Substitutions in a nanobody modelled on the serine-bearing helix of a bacterial phosphopantetheine-binding protein

In proteins of this family, one serine carries the phosphopantetheine arm on which cargo is held. The nanobody studied here was modelled over that serine and along the helix that follows it, a surface of leucine and methionine side chains edged by glutamates. The target was a phosphopantetheine-binding protein from Bacteria, possibly one domain of a longer chain. Structures and binding outcomes alike were computed by a prediction model, and none was measured.

Target sequence: MNDTPASSTLLAIKNIVARIKRKPELAHSLADTADLIDEVGLDSLEMLQFMLELEESLNILIDFDRLEFSSLRSIQQLAGLLDTMPRRMPATGAV
Starting nanobody sequence: EVQLVESGGGLVQAGGSLRLSCVASGITVSTSVIAWYRQPPGNERDWVATIYRSFKVYADSVKGRFTVSRDNAKNTLYLQMNSLEPEDTATYYCWDERLEIWGQGTLVTVSS

Backbone model:
């Protein structure tokens, strides 16, 4: 398979999953369509930790009302959804 | 300084209900990641539930019986515990995940 440039969001997802599961090899071995629920097996607390690390890594504020369960079954779909989330850069007080 | 103070524990009959409170100072609960944990007598601390904004997650053992919520005006989190069982007997703590700060705990005893 030819390597197309993966989105920075997709790479962030893979790196965070590897860290949470404490399996560094996952950062490179996860398929772009990996299923976080049944394949990776993030439990509920791991899922929360995953979301928190995503917000910090991507500097976004995840809109949990827009987060569909189906997007957790493909990290490529999740990355696309996260790319539409607002950035966490405070405008107030910034020059 | 940051403080978390739990209250509302006590003795309750099996099948009963109890609501715990976690009053926070030095942080804003509406934007914090706060969890409830419990430590049964002589056992390790077990995760119960976490709330972050609208995201709420529960341990399987309490799902459907316990509900986490907050009152932003009072800077307070709540744990509503329904259909209590003797195995729910524990000291309950709130925990700020980002700051890694525990409350002092409140004891819940469920009698059969």
């Amino acid at each position: 398979m030819n390597d197309t440039p993966a989105s920075s969001t997709l790479l962030a997802i893979k790196n965070i999953v590897a860290r949470i599961k404490r399996k560094p090899e996952l950062a490179h071995s996860l398929a772009d369509t990996a299923d976080l629920i049944d394949e990776v097996g993030l439990d509920s607390l791991e899922m929360l930790q995953f979301m928190l690390e995503l917000e910090e890594s991507l500097n976004i504020l995840i809109d949990f009302d827009r987060l569909e369960f189906s997007s957790l079954r493909s990290i490529q779909q999740l990355a696309g959804l996260l790319d539409t989330m607002p950035r966490r850069m405070p405008a107030t007080g910034a020059v | 300084e940051v403080q978390l103070v739990e209250s509302g524990g006590g003795l309750v009959q099996a099948g009963g209900s109890l609501r715990l409170s976690c009053v926070a100072s030095g942080i804003t609960v509406s934007t914090s990641v706060i969890a409830w944990y419990r430590q049964p007598p002589g056992n390790e601390r077990d995760w119960v539930a976490t709330i972050y904004r609208s995201f709420k997650v529960y341990a399987d053992s309490v799902k459907g019986r316990f509900t986490v919520s907050r009152d932003n005006a009072k800077n307070t989190l709540y744990l509503q515990m329904n259909s209590l069982e003797p195995e729910d007997t524990a000291t309950y703590y709130c925990w700020d995940e980002r700051l890694e700060i525990w409350g002092q705990g409140t004891l819940v005893t469920v009698s059969s």

Numbering ran sequentially along each chain and did not follow an antibody scheme. The serine was the target's Ser44, and the helix beyond it presented Leu45, Leu48, Met51, Leu52 and Glu55, with Leu61, Ile62 and Phe64 in and beyond the next loop. The starting nanobody was modelled to meet this surface mainly through its second CDR. Binder Tyr52 packed against the target's Leu48, Leu52, Glu55 and Phe64 and hydrogen-bonded to Glu55. Binder Arg53 formed a salt bridge with the same glutamate, and its side chain reached the backbone of the target's Ile62. Around them, binder Val33 met Leu52, Trp47 met Leu45, Thr50 met Leu48, Phe55 met Leu48 and Phe64, and Val57 met Ser44. This nanobody was the parent for the variants below until one replaced it.

The variant p.Arg53Tyr + p.Val57Leu, with both substitutions in CDR2, was a poorer predicted binder than the parent, which was retained. In the parent, Arg53 paired with the target's Glu55 and packed on Leu61 and Phe64, while Val57 rested on Ser44. The variant's pose was too uncertain for its contacts to be read. Tyrosine carries no positive charge to offer Glu55, which may have contributed, but the two substitutions were not separated.

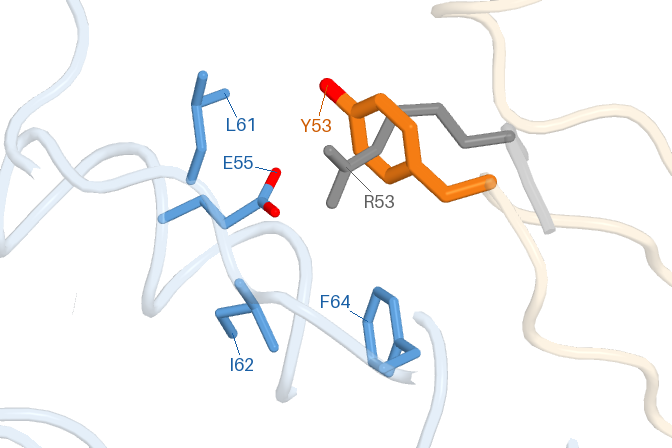
Close-up of p.Arg53Tyr near the target's Glu55, Leu61, Ile62 and Phe64, with the old side chain in gray, the new one in orange and the target's residues in blue. In every panel, a dashed line is a polar contact in that particular model; the text follows the consensus of the predictions, so the two can differ.

For p.Thr50Tyr, in CDR2, the predicted effect was neutral, and the parent was kept. Thr50 had packed on the target's Leu48; the tyrosine covered both Leu45 and Leu48, but binder Tyr52 lost its own contact with Leu48. One contact was apparently exchanged for another, which may be why the larger aromatic side chain brought no net change.

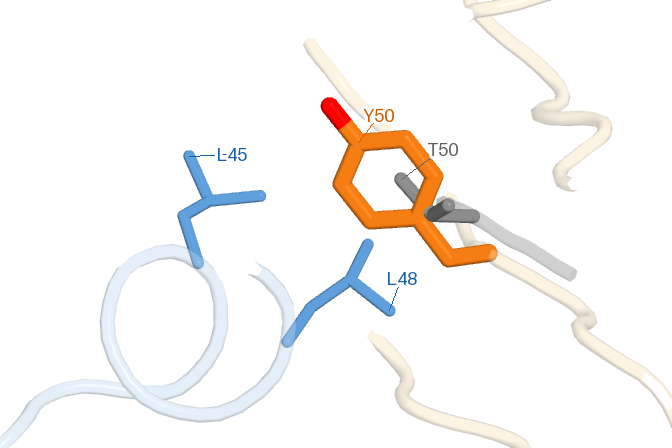
Close-up of p.Thr50Tyr near the target's Leu45 and Leu48.

The pair p.Arg53Ile + p.Glu97Phe, in CDR2 and CDR3, came out behind in the prediction, so the parent again stood. Arg53 had held its salt bridge to the target's Glu55, and Glu97 had made only slight contact with Gln49 and Leu52. The new side chains could not be placed reliably. Isoleucine is uncharged and cannot replace the salt bridge, a plausible part of the loss, though the share due to p.Glu97Phe remained unknown.

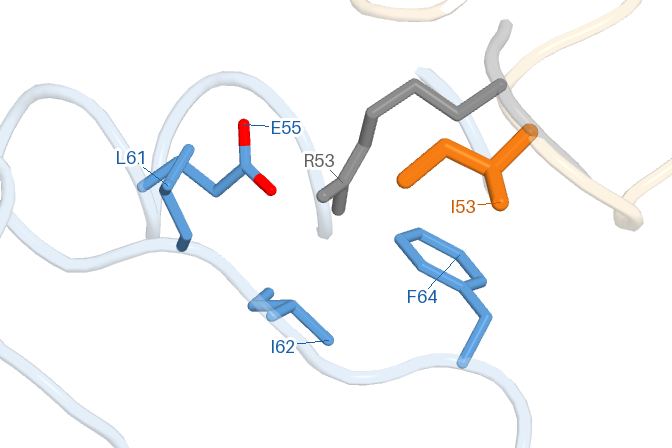
Close-up of p.Arg53Ile near the target's Glu55, Leu61, Ile62 and Phe64.

The variant p.Thr31Ile + p.Glu97Lys, in CDR1 and CDR3, showed a large predicted gain and became the new parent. Residue 31 had no steady contact with the target before or after the substitution. At position 97, the glutamate's slight contacts gave way to a lysine that hydrogen-bonded to the target's Gln49 and packed on Leu52. Exchanging a negative for a positive charge beside a glutamate-rich helix probably helped, but no variant tested either substitution alone.

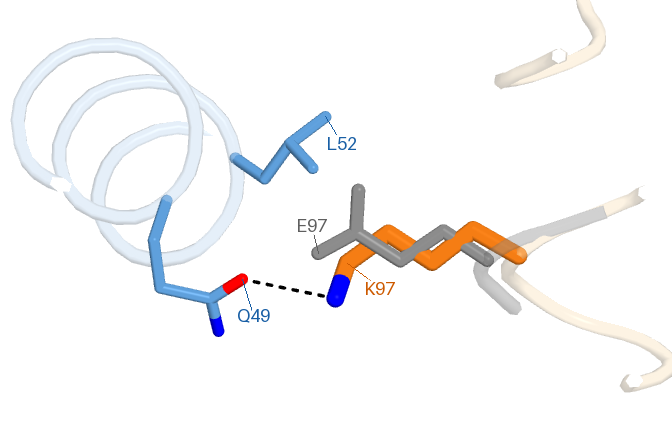
Close-up of p.Glu97Lys near the target's Gln49 and Leu52.

With p.Phe55Trp, in CDR2, there was a large predicted loss, and the parent was unchanged. Phe55 had packed on the target's Met47, Leu48 and Phe64. The tryptophan kept all three and added Met51, so the contacts did not account for the result. Its greater bulk may have carried a cost that a list of contacts does not show.

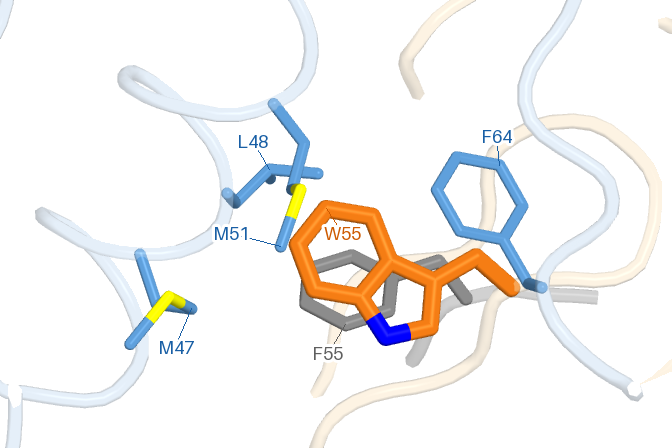
Close-up of p.Phe55Trp near the target's Met47, Leu48, Met51 and Phe64.

At the same position, p.Phe55Leu was a better predicted binder than the parent and took its place. The leucine gave up the phenylalanine's contact with the target's Met47, kept Leu48 and Phe64, and gained Met51. A smaller, flexible aliphatic side chain may suit this patch of leucine, methionine and phenylalanine better than a large ring.

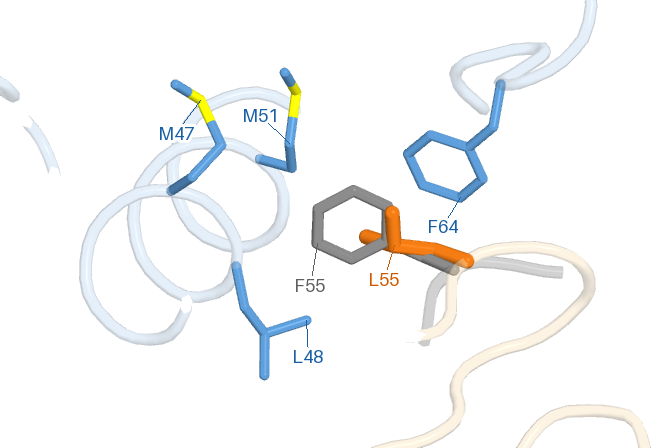
Close-up of p.Phe55Leu near the target's Met47, Leu48, Met51 and Phe64.

Substitution p.Tyr52His, in CDR2, came out far behind in the prediction and was not carried forward. Tyr52 had packed on the target's Leu52, Glu55 and Phe64 and hydrogen-bonded to Glu55. The histidine retained the hydrogen bond and the contacts with Leu52 and Phe64, but no longer packed on Glu55; elsewhere, binder Lys97 lost its hydrogen bond to Gln49. The smaller, more polar ring was probably a weaker partner for this largely greasy surface, even with its hydrogen bond intact.

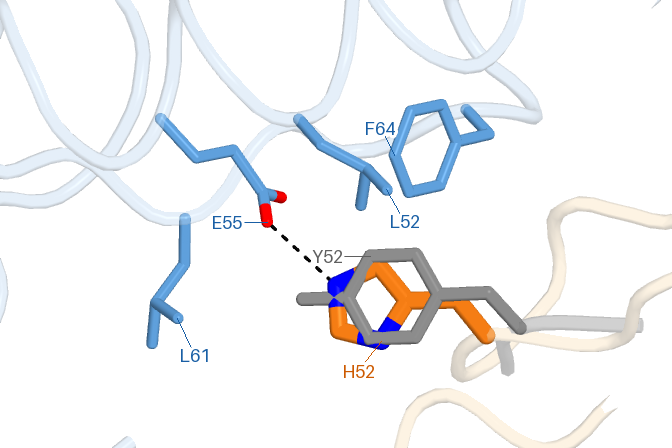
Close-up of p.Tyr52His near the target's Leu52, Glu55, Leu61 and Phe64.

The predicted effect of p.Tyr52Leu was strongly negative, and the parent stayed in place. Leucine still packed on the target's Leu52 and Phe64, yet both the packing and the hydrogen bond to Glu55 disappeared, as did the hydrogen bond from binder Lys97 to Gln49. Leucine is hydrophobic but has no polar group with which to replace the tyrosine's hydroxyl, a likely reason for the loss.

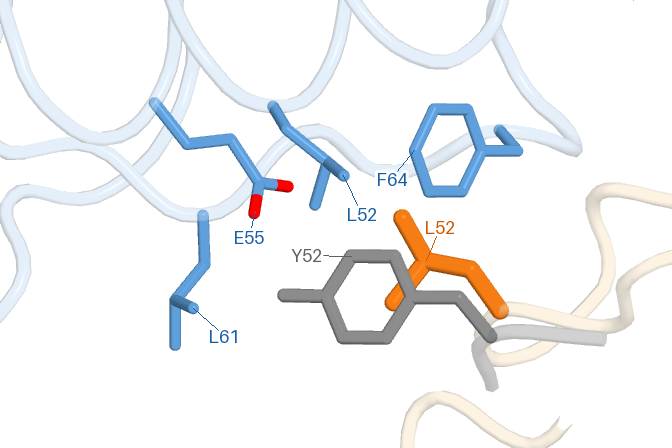
Close-up of p.Tyr52Leu near the target's Leu52, Glu55, Leu61 and Phe64.

Two CDR3 substitutions made together, p.Lys97Trp + p.Glu100Lys, gave a poorer predicted binder, and the parent was retained. Lys97 had hydrogen-bonded to the target's Gln49 and packed on Leu52. The tryptophan kept Leu52 and added Glu53 and Glu56, while binder Arg98 gained a salt bridge with Glu56. Residue 100 had no steady contact in either form. The contacts mostly grew, so they did not explain the result; the loss of lysine's charge near these glutamates is one possibility.

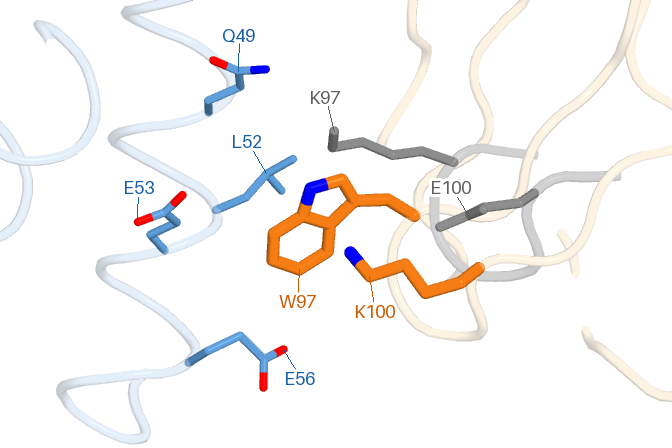
Close-up of p.Lys97Trp + p.Glu100Lys near the target's Gln49, Leu52, Glu53 and Glu56.

In CDR2, p.Thr50Trp + p.Tyr58Ser brought a large predicted loss, leaving the parent as it was. The tryptophan packed on the target's Leu45 and Leu48, where Thr50 had reached only Leu48. At position 58, the binder's backbone had hydrogen-bonded to Ser44, and with serine there only a slight contact remained. Tryptophan's bulk may have been poorly accommodated, but the pair left the responsible substitution unresolved.

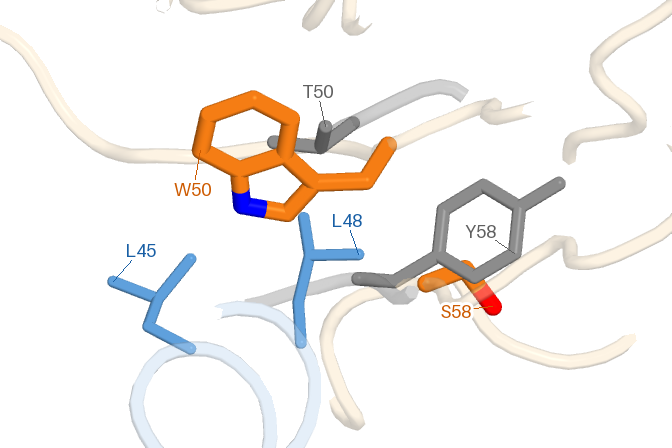
Close-up of p.Thr50Trp + p.Tyr58Ser near the target's Leu45 and Leu48.

Variant p.Tyr58Gln, tested alone in CDR2, was predicted to bind about as well as the parent, which was kept. The backbone hydrogen bond from residue 58 to the target's Ser44 was reduced to a slight contact, and binder Trp47 no longer packed on that serine. These contacts were evidently not critical in the prediction.

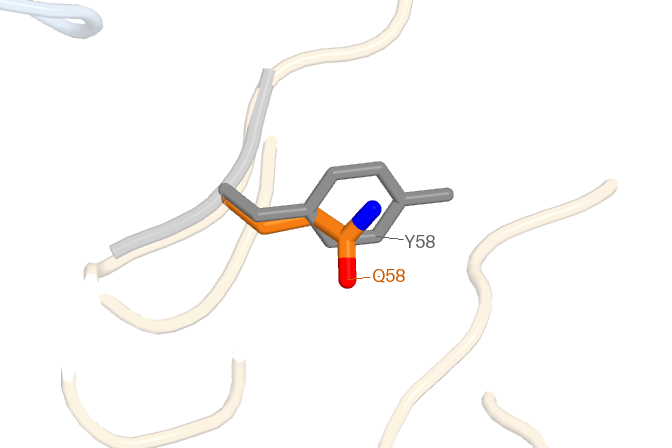
Close-up of p.Tyr58Gln, with no target residue close enough to be drawn.

Replacing a CDR3 arginine in p.Arg98Leu produced a large predicted loss, and the substitution was dropped. In the parent, Arg98 made no more than a marginal contact with the target's Leu52, and the leucine could not be placed with confidence. The parent's contacts therefore explained little, although losing a positive charge near an acidic helix may have mattered.

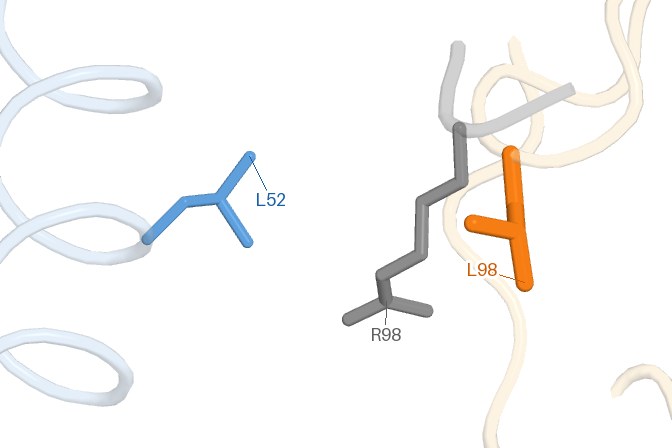
Close-up of p.Arg98Leu near the target's Leu52.

The combination p.Val33Asp + p.Arg53Lys, in CDR1 and CDR2, was a far poorer predicted binder, so the parent continued. Val33 had packed on the target's Leu52, while Arg53 had formed the salt bridge with Glu55, hydrogen-bonded to the backbone of Ile62 and packed on Phe64. No dependable pose emerged for the variant. A charged aspartate is a poor match for a leucine, which may have weighed heavily, but the effect of lysine at 53 could not be separated from it.

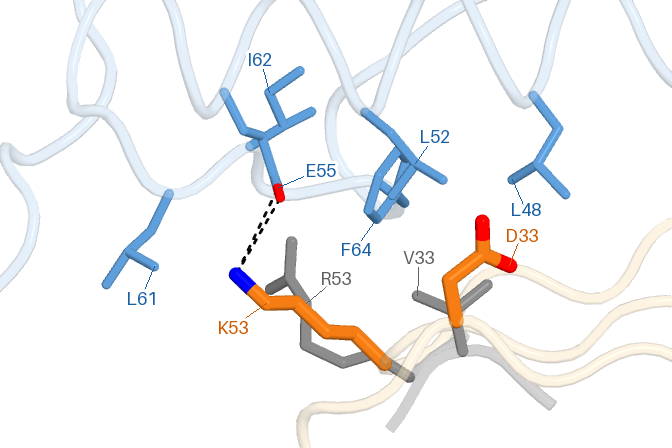
Close-up of p.Val33Asp + p.Arg53Lys near the target's Leu48, Leu52, Glu55, Leu61, Ile62 and Phe64.

For p.Tyr52Val, the prediction fell well short of the parent, which was not replaced. Valine kept only the contact with the target's Leu52; the packing on Glu55 and Phe64 and the hydrogen bond to Glu55 were gone. Binder Arg53 also stopped packing on Phe64, and Lys97 lost its hydrogen bond to Gln49. Valine was probably too small, as well as too nonpolar, to do the tyrosine's work.

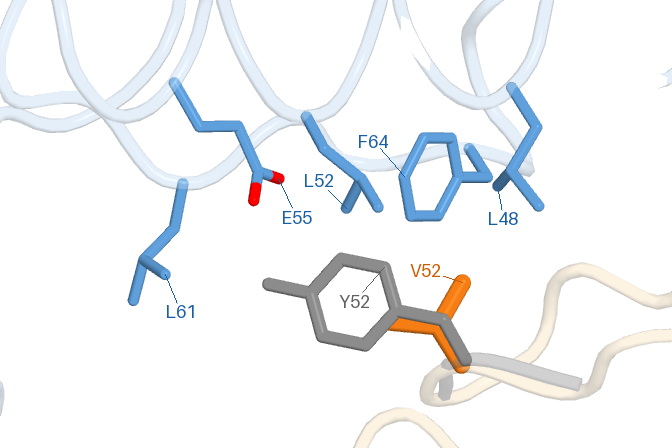
Close-up of p.Tyr52Val near the target's Leu48, Leu52, Glu55, Leu61 and Phe64.

Substitution p.Ser54Phe, in CDR2, had a strongly negative predicted effect, and the parent was kept. Ser54 had grazed the target's Phe64 and Asp65. The phenylalanine's position was not predicted with confidence, so no new contacts could be assigned. A large ring in place of a small polar side chain may simply have been too bulky here.

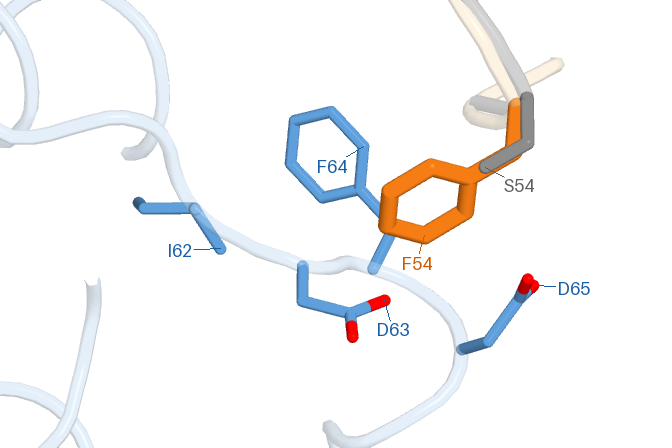
Close-up of p.Ser54Phe, with the variant laid onto the earlier design's pose, near the target's Ile62, Asp63, Phe64 and Asp65.

A second uncharged replacement at position 98, p.Arg98Met, also came out far behind in the prediction, and Arg98 remained in the parent. Its marginal contact with the target's Leu52 was again the only one to compare, since the methionine had no reliable pose. Methionine is long and flexible but uncharged, which fits the inference that charge matters at this position.

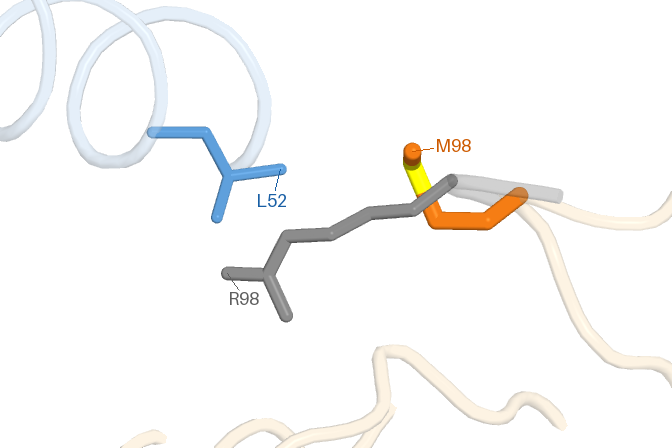
Close-up of p.Arg98Met near the target's Leu52.

With p.Thr50Gly, in CDR2, the variant was a better predicted binder and became the parent. Glycine itself only skimmed the target's Leu48, where the threonine had packed. Around it, however, binder Val33 and Tyr52 gained contact with Leu48 and Ala35 gained Leu45, while Lys97 lost its packing on Leu52. Removing the side chain may have let the neighbours settle closer to the helix.

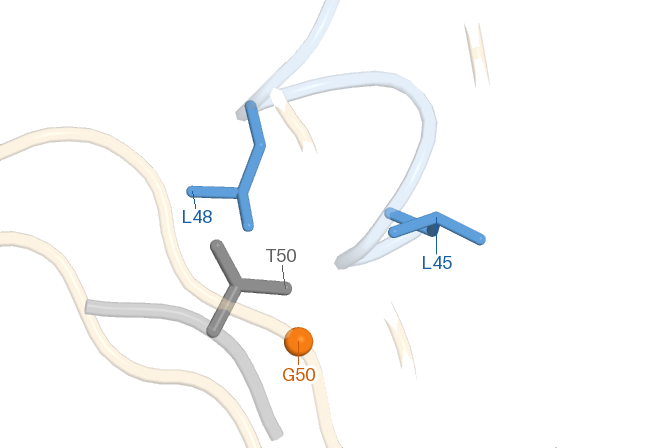
Close-up of p.Thr50Gly near the target's Leu45 and Leu48.

Substitution p.Ser54Thr, in CDR2, left predicted binding essentially level with the parent, which was retained. Both side chains made the same slight contact with the target's Phe64. Threonine adds little size and keeps the hydroxyl, consistent with the absence of change.

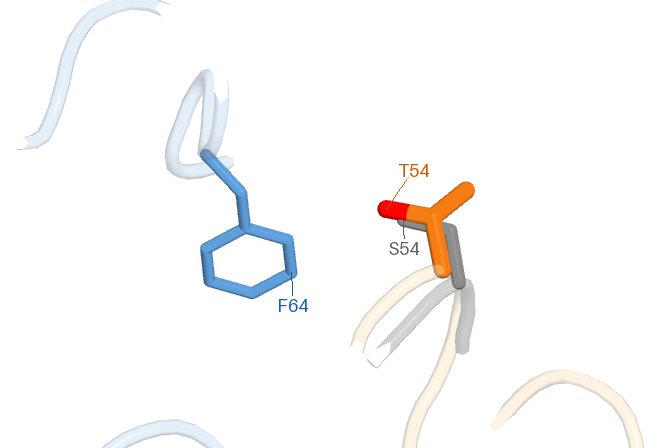
Close-up of p.Ser54Thr near the target's Phe64.

The overall best design was therefore the parent carrying p.Thr31Ile + p.Thr50Gly + p.Phe55Leu + p.Glu97Lys, predicted to bind far better than the starting nanobody.

Best design sequence: EVQLVESGGGLVQAGGSLRLSCVASGITVSISVIAWYRQPPGNERDWVAGIYRSLKVYADSVKGRFTVSRDNAKNTLYLQMNSLEPEDTATYYCWDKRLEIWGQGTLVTVSS

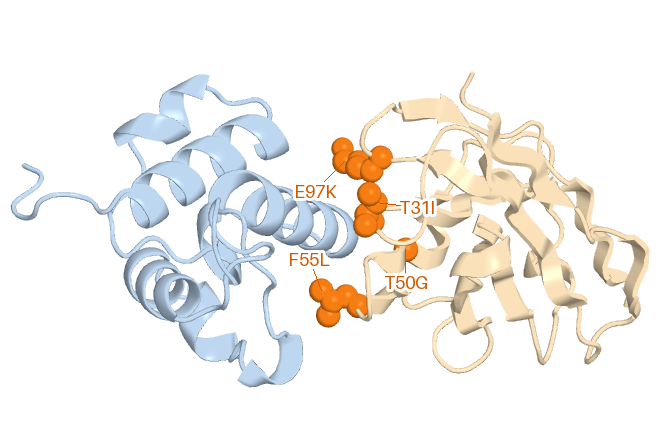
The whole final complex, with the target in pale blue, the binder in pale orange and the side chains that differ from the start shown as orange spheres.

Its interface was modelled with moderate confidence. Tyr52 and Arg53 kept their bonds to the target's Glu55, Leu55 packed on Leu48, Met51 and Phe64, and Lys97 packed on Gln49. Two salt bridges appeared at the rim, from binder Arg98 to the target's Glu56 and from binder Glu100 to Arg22.

Taken together, the predictions favored a binder that covers the target's leucine-rich helix with well-sized hydrophobic groups and answers its glutamates with polar or positive ones. Position 52 called for tyrosine, which combines an aromatic ring with a hydroxyl; histidine, leucine and valine all fell far behind. Arginine was favored at 53, opposite Glu55, although tyrosine, isoleucine and lysine were each tried only alongside another substitution. Arginine was also favored at 98, where two uncharged side chains failed badly in the prediction.

Size mattered in CDR2. Leucine was preferred to phenylalanine at 55, and tryptophan was much worse. At 50, glycine surpassed threonine, tyrosine had merely matched it, and tryptophan lost heavily, though only in a pair. Position 54 tolerated serine or threonine but not phenylalanine, while glutamine at 58 was neutral. Lysine at 97 looked favorable, with the doubt that it arrived together with isoleucine at 31. At 33, a small hydrophobic residue suited the target's Leu48 and Leu52, and an acidic one is best avoided, a cautious reading because aspartate was tested only with a change at 53. More contacts did not guarantee a better prediction: bulky aromatic side chains often added them without any gain.